# Designing a minibinder for a DUF3499 domain-containing protein

The target is a DUF3499 domain-containing protein from Actinomycetota.

Target sequence: MTGRHCSRTGCRAQAVVTLTYDYRDSLVAVGPLSPAPDPHGYDLCAEHDRRLLVPRGWDTVRYGAGPA

Starting binder: PNHAAGAEIFLKGFKEILANHPKHKKKYAKAVKNNKKVLKKVKKQEKKDPNGKISKELKKLLKELNKLIGKMFKMLIDIADD

Computed backbone of the complex, before any changes:
Amino acid sequence: MTGRHCSRTGCRAQAVVTLTYDYRDSLVAVGPLSPAPDPHGYDLCAEHDRRLLVPRGWDTVRYGAGPA
Amino acid sequence: PNHAAGAEIFLKGFKEILANHPKHKKKYAKAVKNNKKVLKKVKKQEKKDPNGKISKELKKLLKELNKLIGKMFKMLIDIADD
Repeated sequence: MTGRHCSRTGCRAQAVVTLTYDYRDSLVAVGPLSPAPDPHGYDLCAEHDRRLLVPRGWDTVRYGAGPA
Repeated sequence: PNHAAGAEIFLKGFKEILANHPKHKKKYAKAVKNNKKVLKKVKKQEKKDPNGKISKELKKLLKELNKLIGKMFKMLIDIADD
């Protein structure tokens, strides 16, 4: 219930993922909410994770604990 | 190797996204200018450095470029629901 909130301006939803980026690989990585706020990342709720705009030519990699 | 290739791709794609969201184009024009300026400095420094080497000056410029990309990702997050 409590926790970190989505980084989108004006959004009050609970964050569920942390976005990071690496220009060297042209990569956006979206994974589980980091243990603490990452000054080099953004926390997103599910809605804004789903709506995230990624520039053409960059890839999004999603990672985390999957089904066993 | 082009150390800023990913950043060049990012800037081009960012401008394409802004073209599809014209109400935000003026608001984020400065970010485009700043990214382009730092990219020019990176390319100039790469010509001075031996191929495959990352000098202290180039490292500083690449860190600055990464910070700008981060700020521009925040802008993409804010545009997404408009």

Every structure and binding outcome here comes from prediction rather than measurement.

## Helix 3 and the target's aromatic face

Should the binder take I to V at position 69, I to E at 79 and A to E at 80, it is predicted to hold the target more weakly. The shorter V69 leaves target Y21 and Y23 for W58, and E79 largely gives up packing on target L53. E80 trades target R51 for a salt bridge with R8, apparently too little compensation.

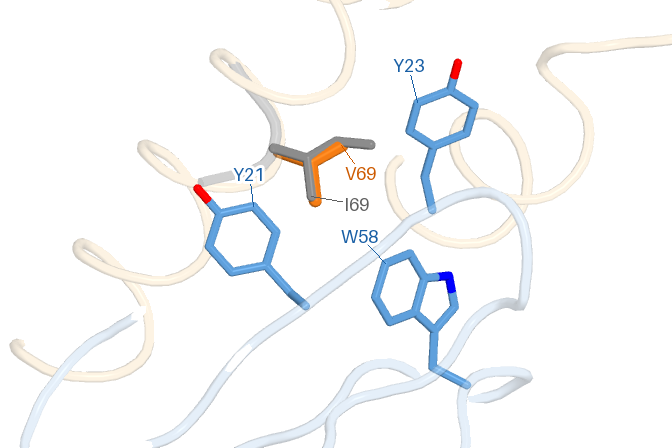
I to V at 69 near target Y21, Y23 and W58, with old side chains gray, new ones orange and target residues blue. Here and below, any dashes link polar atoms that lie close in one sampled model; a bond that most other predictions lack is treated as absent in the text.

Next come L to I at position 39, L to M at 62 and F to M at 73; predicted binding is stronger, and this becomes the running best. M62 reaches target R24 as well as Y23. M73 keeps target V28 and exchanges Y21 and W58 for L19 and Y42, while position 39 makes no lasting contact. Flexible methionines may fit these surfaces better, though the replacements share the credit.

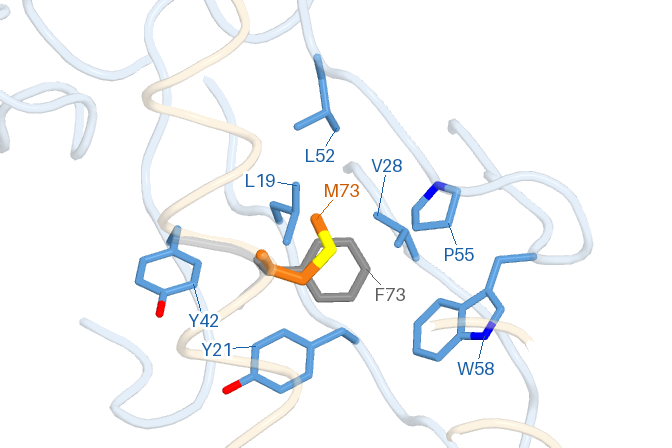
F to M at 73, with target L19, Y21, V28, Y42 and W58.

With M to L at position 62, N to D at 66 and D to G at 81, predicted binding deteriorates. L62 only grazes target Y23. N66 packed on target Y21 and Y23 and hydrogen-bonded to the Y23 backbone, a grip the charged D66 loses. Position 81 makes only glancing contact either way.

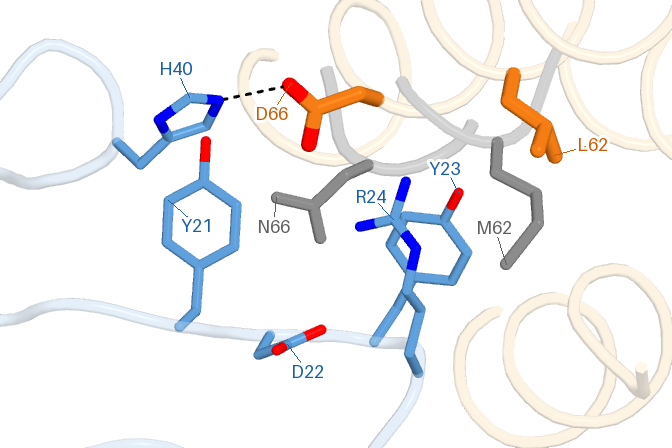
N to D at 66 and M to L at 62, with target Y21, Y23, R24 and H40.

If I to F at position 69 and D to E at 82 are adopted, the modelled hold is far weaker. F69 adds target Y21 and Y23 to its W58 contact, but binder H3 and N66 lose their hydrogen bonds to Y23. Since position 82 stays clear of the target, I suspect the ring displaces its neighbours.

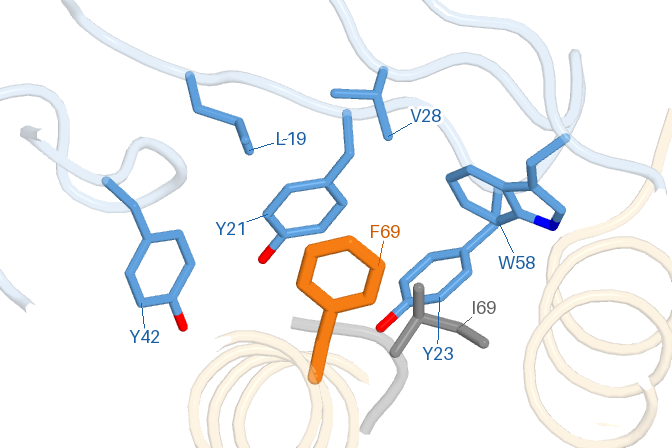
I to F at 69, with target Y21, Y23 and W58.

The variant with F to I at position 14 and M to F at 62 is predicted to bind less strongly than the running best. Either residue at 14 merely brushes target P55. F62 loses target R24 and most of Y23, so a rigid ring seems a poor substitute for methionine.

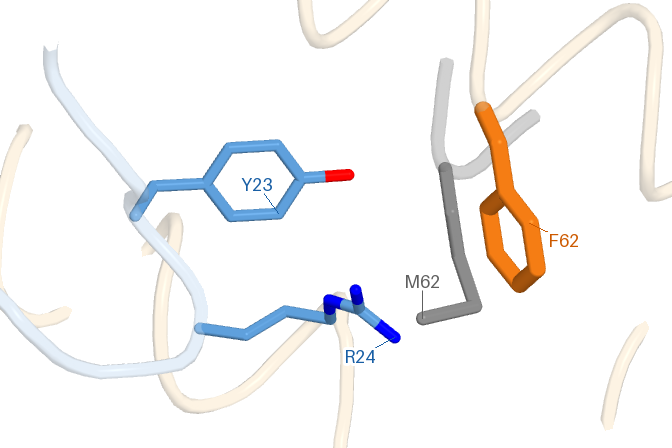
M to F at 62, with target Y23 and R24.

## The two ends of the interface

For G to S at position 6, I to L at 79 and D to S at 81, computed binding falls sharply. S6 adds hydrogen bonds to target Y23 and S26, and S81 bonds to target H48. However, binder H3, A7 and M62 lose contacts with Y23, and L79 slips from target L53. The new polar contacts seem to cost existing packing.

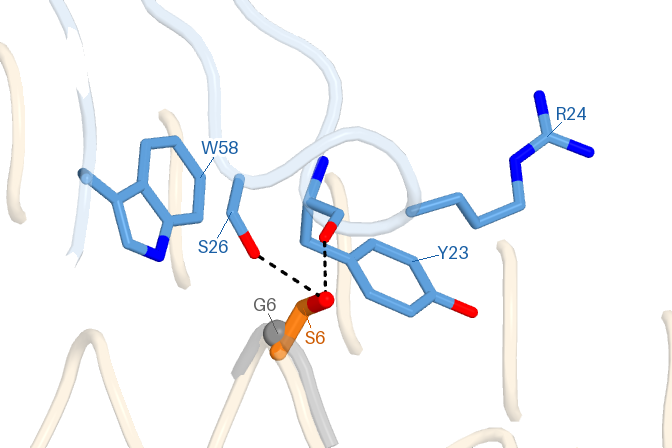
G to S at 6, with target Y23, S26 and W58.

Should M to L at position 62 and M to F at 73 restore the starting residues, the expected hold is weaker. F73 returns to target Y21 and W58, leaving L19 and Y42, and L62 scarcely meets target Y23. Binder I39 is still present, so this step shows that one or both methionines matter.

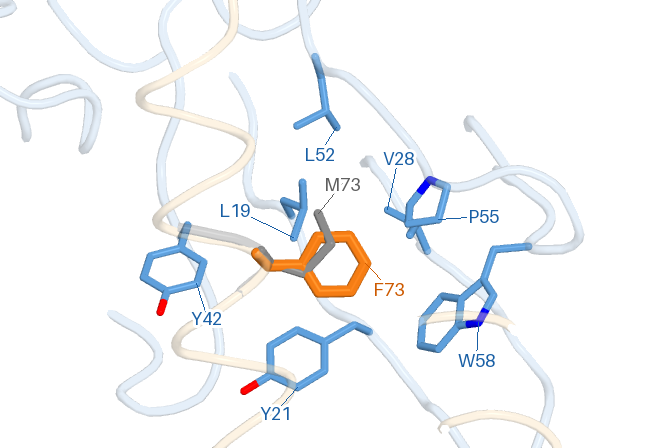
M to F at 73, with target L19, Y21, V28, Y42 and W58.

The next variant carries K to L at position 74, I to W at 77 and D to H at 81; it is predicted to bind far less strongly. L74 cannot make the lysine's hydrogen bonds to target S7 and T9. W77 leaves target R8 and reaches L19, L52 and L53, while H81 rests on target R51. Binder D78 also loses its bonds to R8 and T9, suggesting that this polar anchor outweighs added hydrophobic contact.

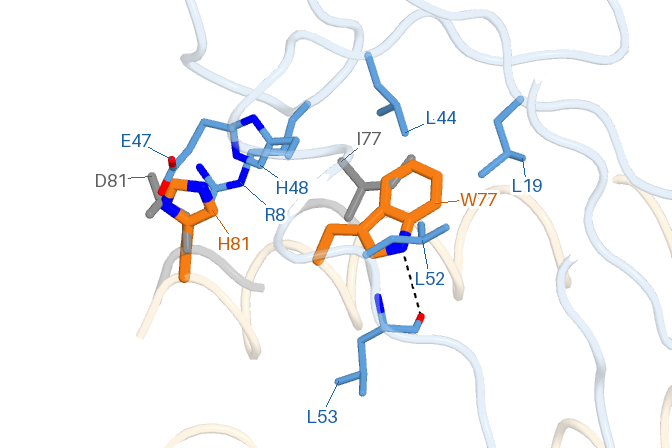
I to W at 77 and D to H at 81, with target R8, L19, L44 and L52.

With M to I at position 62, L to W at 65 and I to Y at 77, predicted binding drops steeply. Binder M62 and L65 lay against target Y23, and I77 against target R8, Y42 and L44. The variant cannot be placed reliably, so crowding by the larger rings is only a guess.

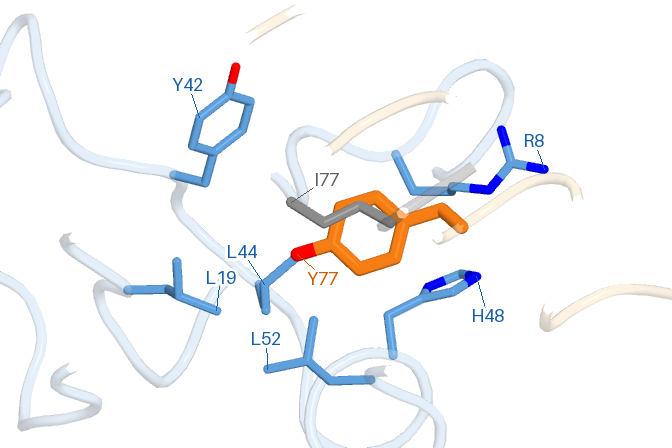
I to Y at 77, with target R8, Y42 and L44.

If I to W at position 17, N to V at 66 and D to H at 81 go in together, the modelled grip is much weaker. W17 keeps target L53 but loses P55. V66 has no amide to bond with the target's Y23 backbone, and also leaves Y21. H81 gains packing and hydrogen bonds at target R51, without rescuing the variant.

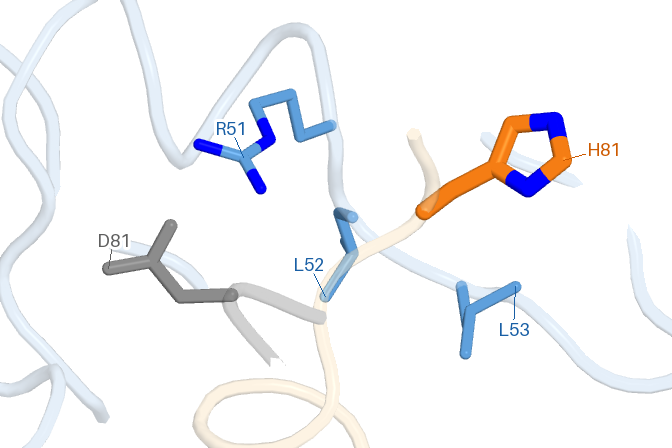
D to H at 81, with target R51 and L53 and the old binder laid onto the new pose.

## Around target Y21, Y23 and L53

A variant with A to K at position 5, N to H at 66 and K to M at 67 is predicted to bind about as strongly as the running best, which stays in place. H66 still packs on target Y21 and Y23 and shifts its hydrogen bonding to Y21, so histidine can plausibly stand in for asparagine. M67 only skims target Y21, and position 5 stays out of contact.

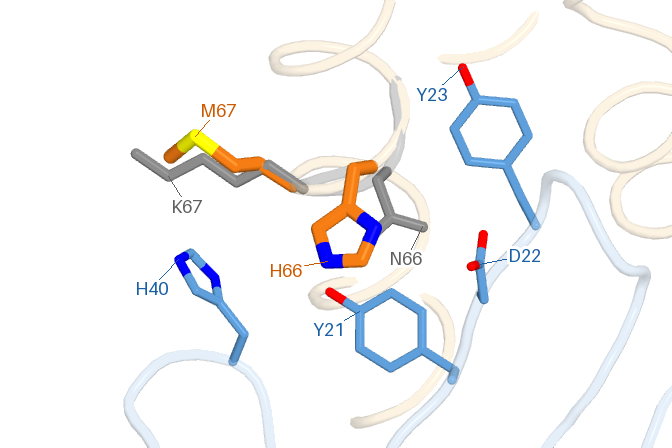
N to H at 66 and K to M at 67, with target Y21 and Y23.

For I to Y at position 69 and I to V at 79, computed binding is far poorer. Like phenylalanine, Y69 spans target Y21, Y23 and W58, while binder H3 and N66 lose their bonds to Y23. The shorter V79 hardly reaches target L53, so either replacement could be responsible.

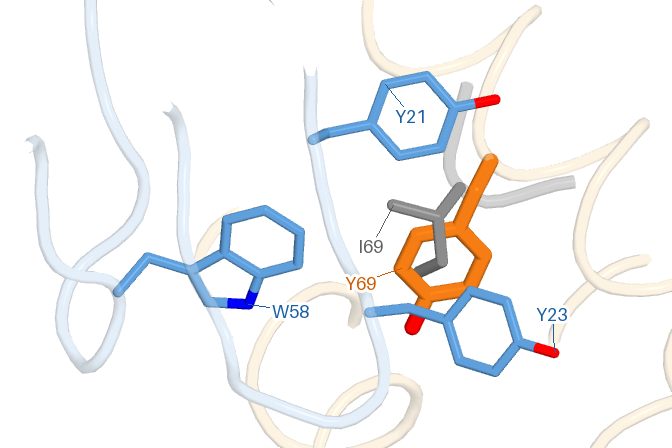
I to Y at 69, with target Y21, Y23 and W58.

Should I to Y at position 17 and L to F at 65 be adopted, the predicted hold weakens greatly. Y17 retains target L53 and loses P55. F65 still lies on target Y23, but binder H3, A7 and M62 lose contacts there, perhaps because the ring takes up their room.

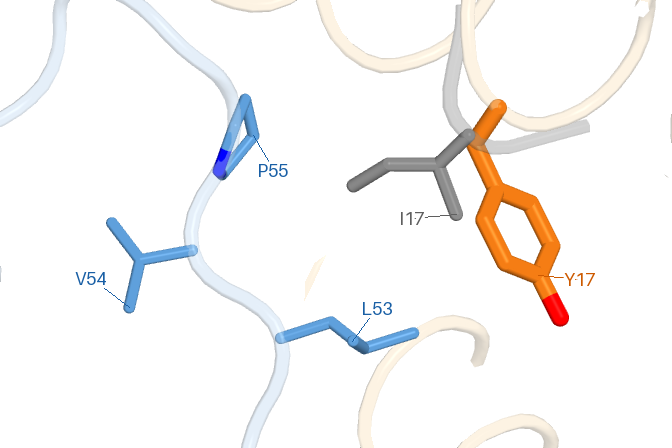
I to Y at 17, with target L53, V54 and P55.

## The end of helix 3 and the aromatic face

The variant with V to L at position 38 and D to G at 81 is expected to bind more strongly, and becomes the running best. Position 38 has no lasting target contact. D81 only brushed target R8 and R51, whereas G81 hydrogen-bonds to R8 through its backbone, and binder A80 now packs on target L53. Glycine may let the helix end settle closer, although L38 could help indirectly. The earlier setback with G81 probably reflects its companions at 62 and 66.

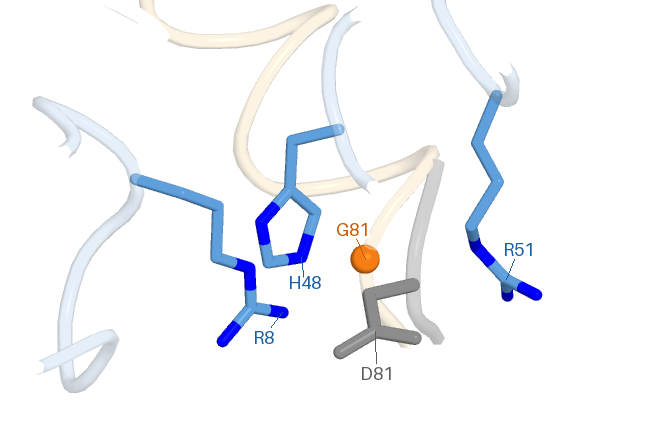
D to G at 81, with target R8, H48 and R51.

With H to Y at binder position 24, E to K at 57 and N to D at 66, predicted binding declines. The new Y24 just grazes target R8, and position 57 remains out of contact. D66 packs on target Y23 but again loses Y21 and the backbone bond, consistent with a carboxylate being unable to donate a hydrogen bond.

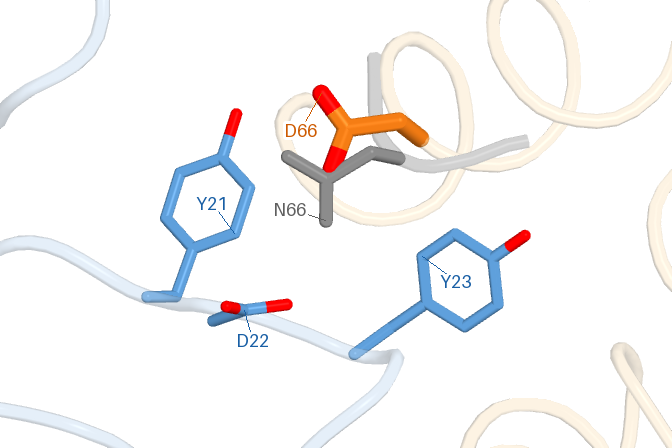
N to D at 66, with target Y21, D22 and Y23.

If G to T at position 6, M to G at 73 and L to Y at 76 are adopted, the expected hold is far weaker. No dependable binding mode emerges. G73 removes the side chain that covered target L19 and V28, while T6 and Y76 add bulk where the binder met target W58 and P55; any of these could be responsible.

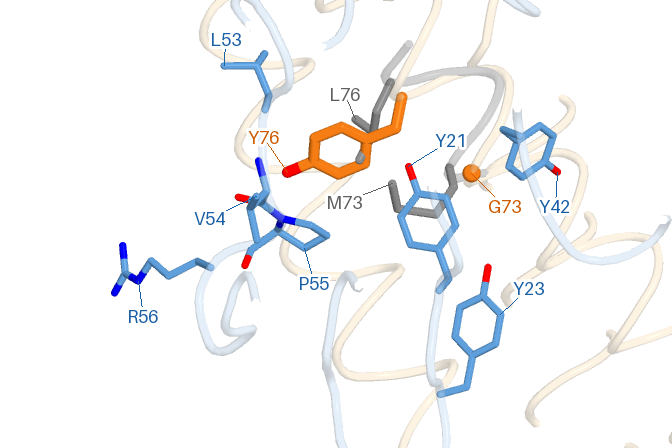
M to G at 73 and L to Y at 76, with target Y21, Y23, Y42 and P55.

## What the target asks of a binder

The overall best design carries L38, I39, M62, M73 and G81. It is predicted to bind far better than the start, with a confidently modelled interface.

Final binder: PNHAAGAEIFLKGFKEILANHPKHKKKYAKAVKNNKKLIKKVKKQEKKDPNGKISKELKKLMKELNKLIGKMMKMLIDIAGD

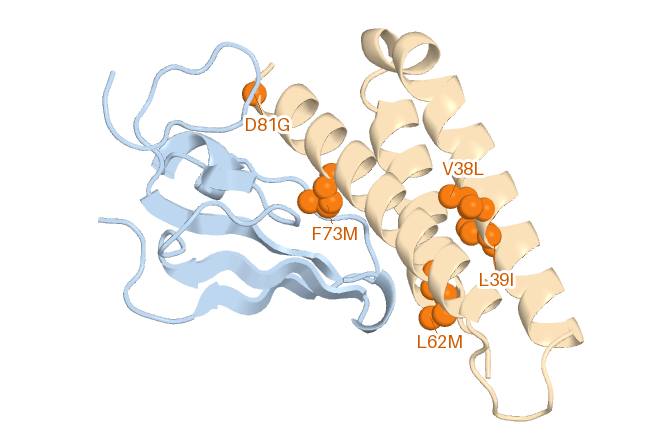
The final complex, with the target pale blue, the binder pale orange and changed side chains as orange spheres.

The predictions favor medium-sized aliphatic side chains along helix 3: M62, L65 and I69 around target Y23, M73 over target L19 and V28, I77 against target Y42 and L44, and I79 on target L53. Position 66 suits a hydrogen-bond donor such as asparagine, with histidine apparently tolerated. Binder K74 and D78 provide the polar anchor at target T9, and G81 brings its backbone to target R8.

Helix 1 contributes G6 beside target W58 and I17 on target L53. Binder I9 and F10 also cover W58, and E16 pairs with target R56, though these were never varied.

The predictions argue against aromatic rings at 17, 62, 65, 69 and 77, any side chain at 6, aspartate at 66, and replacing I79. Because replacements always came in groups, these preferences are inferences. Above all, the predictions favor preserving the binder's contacts around target Y23, R8 and T9 over adding new ones at their expense.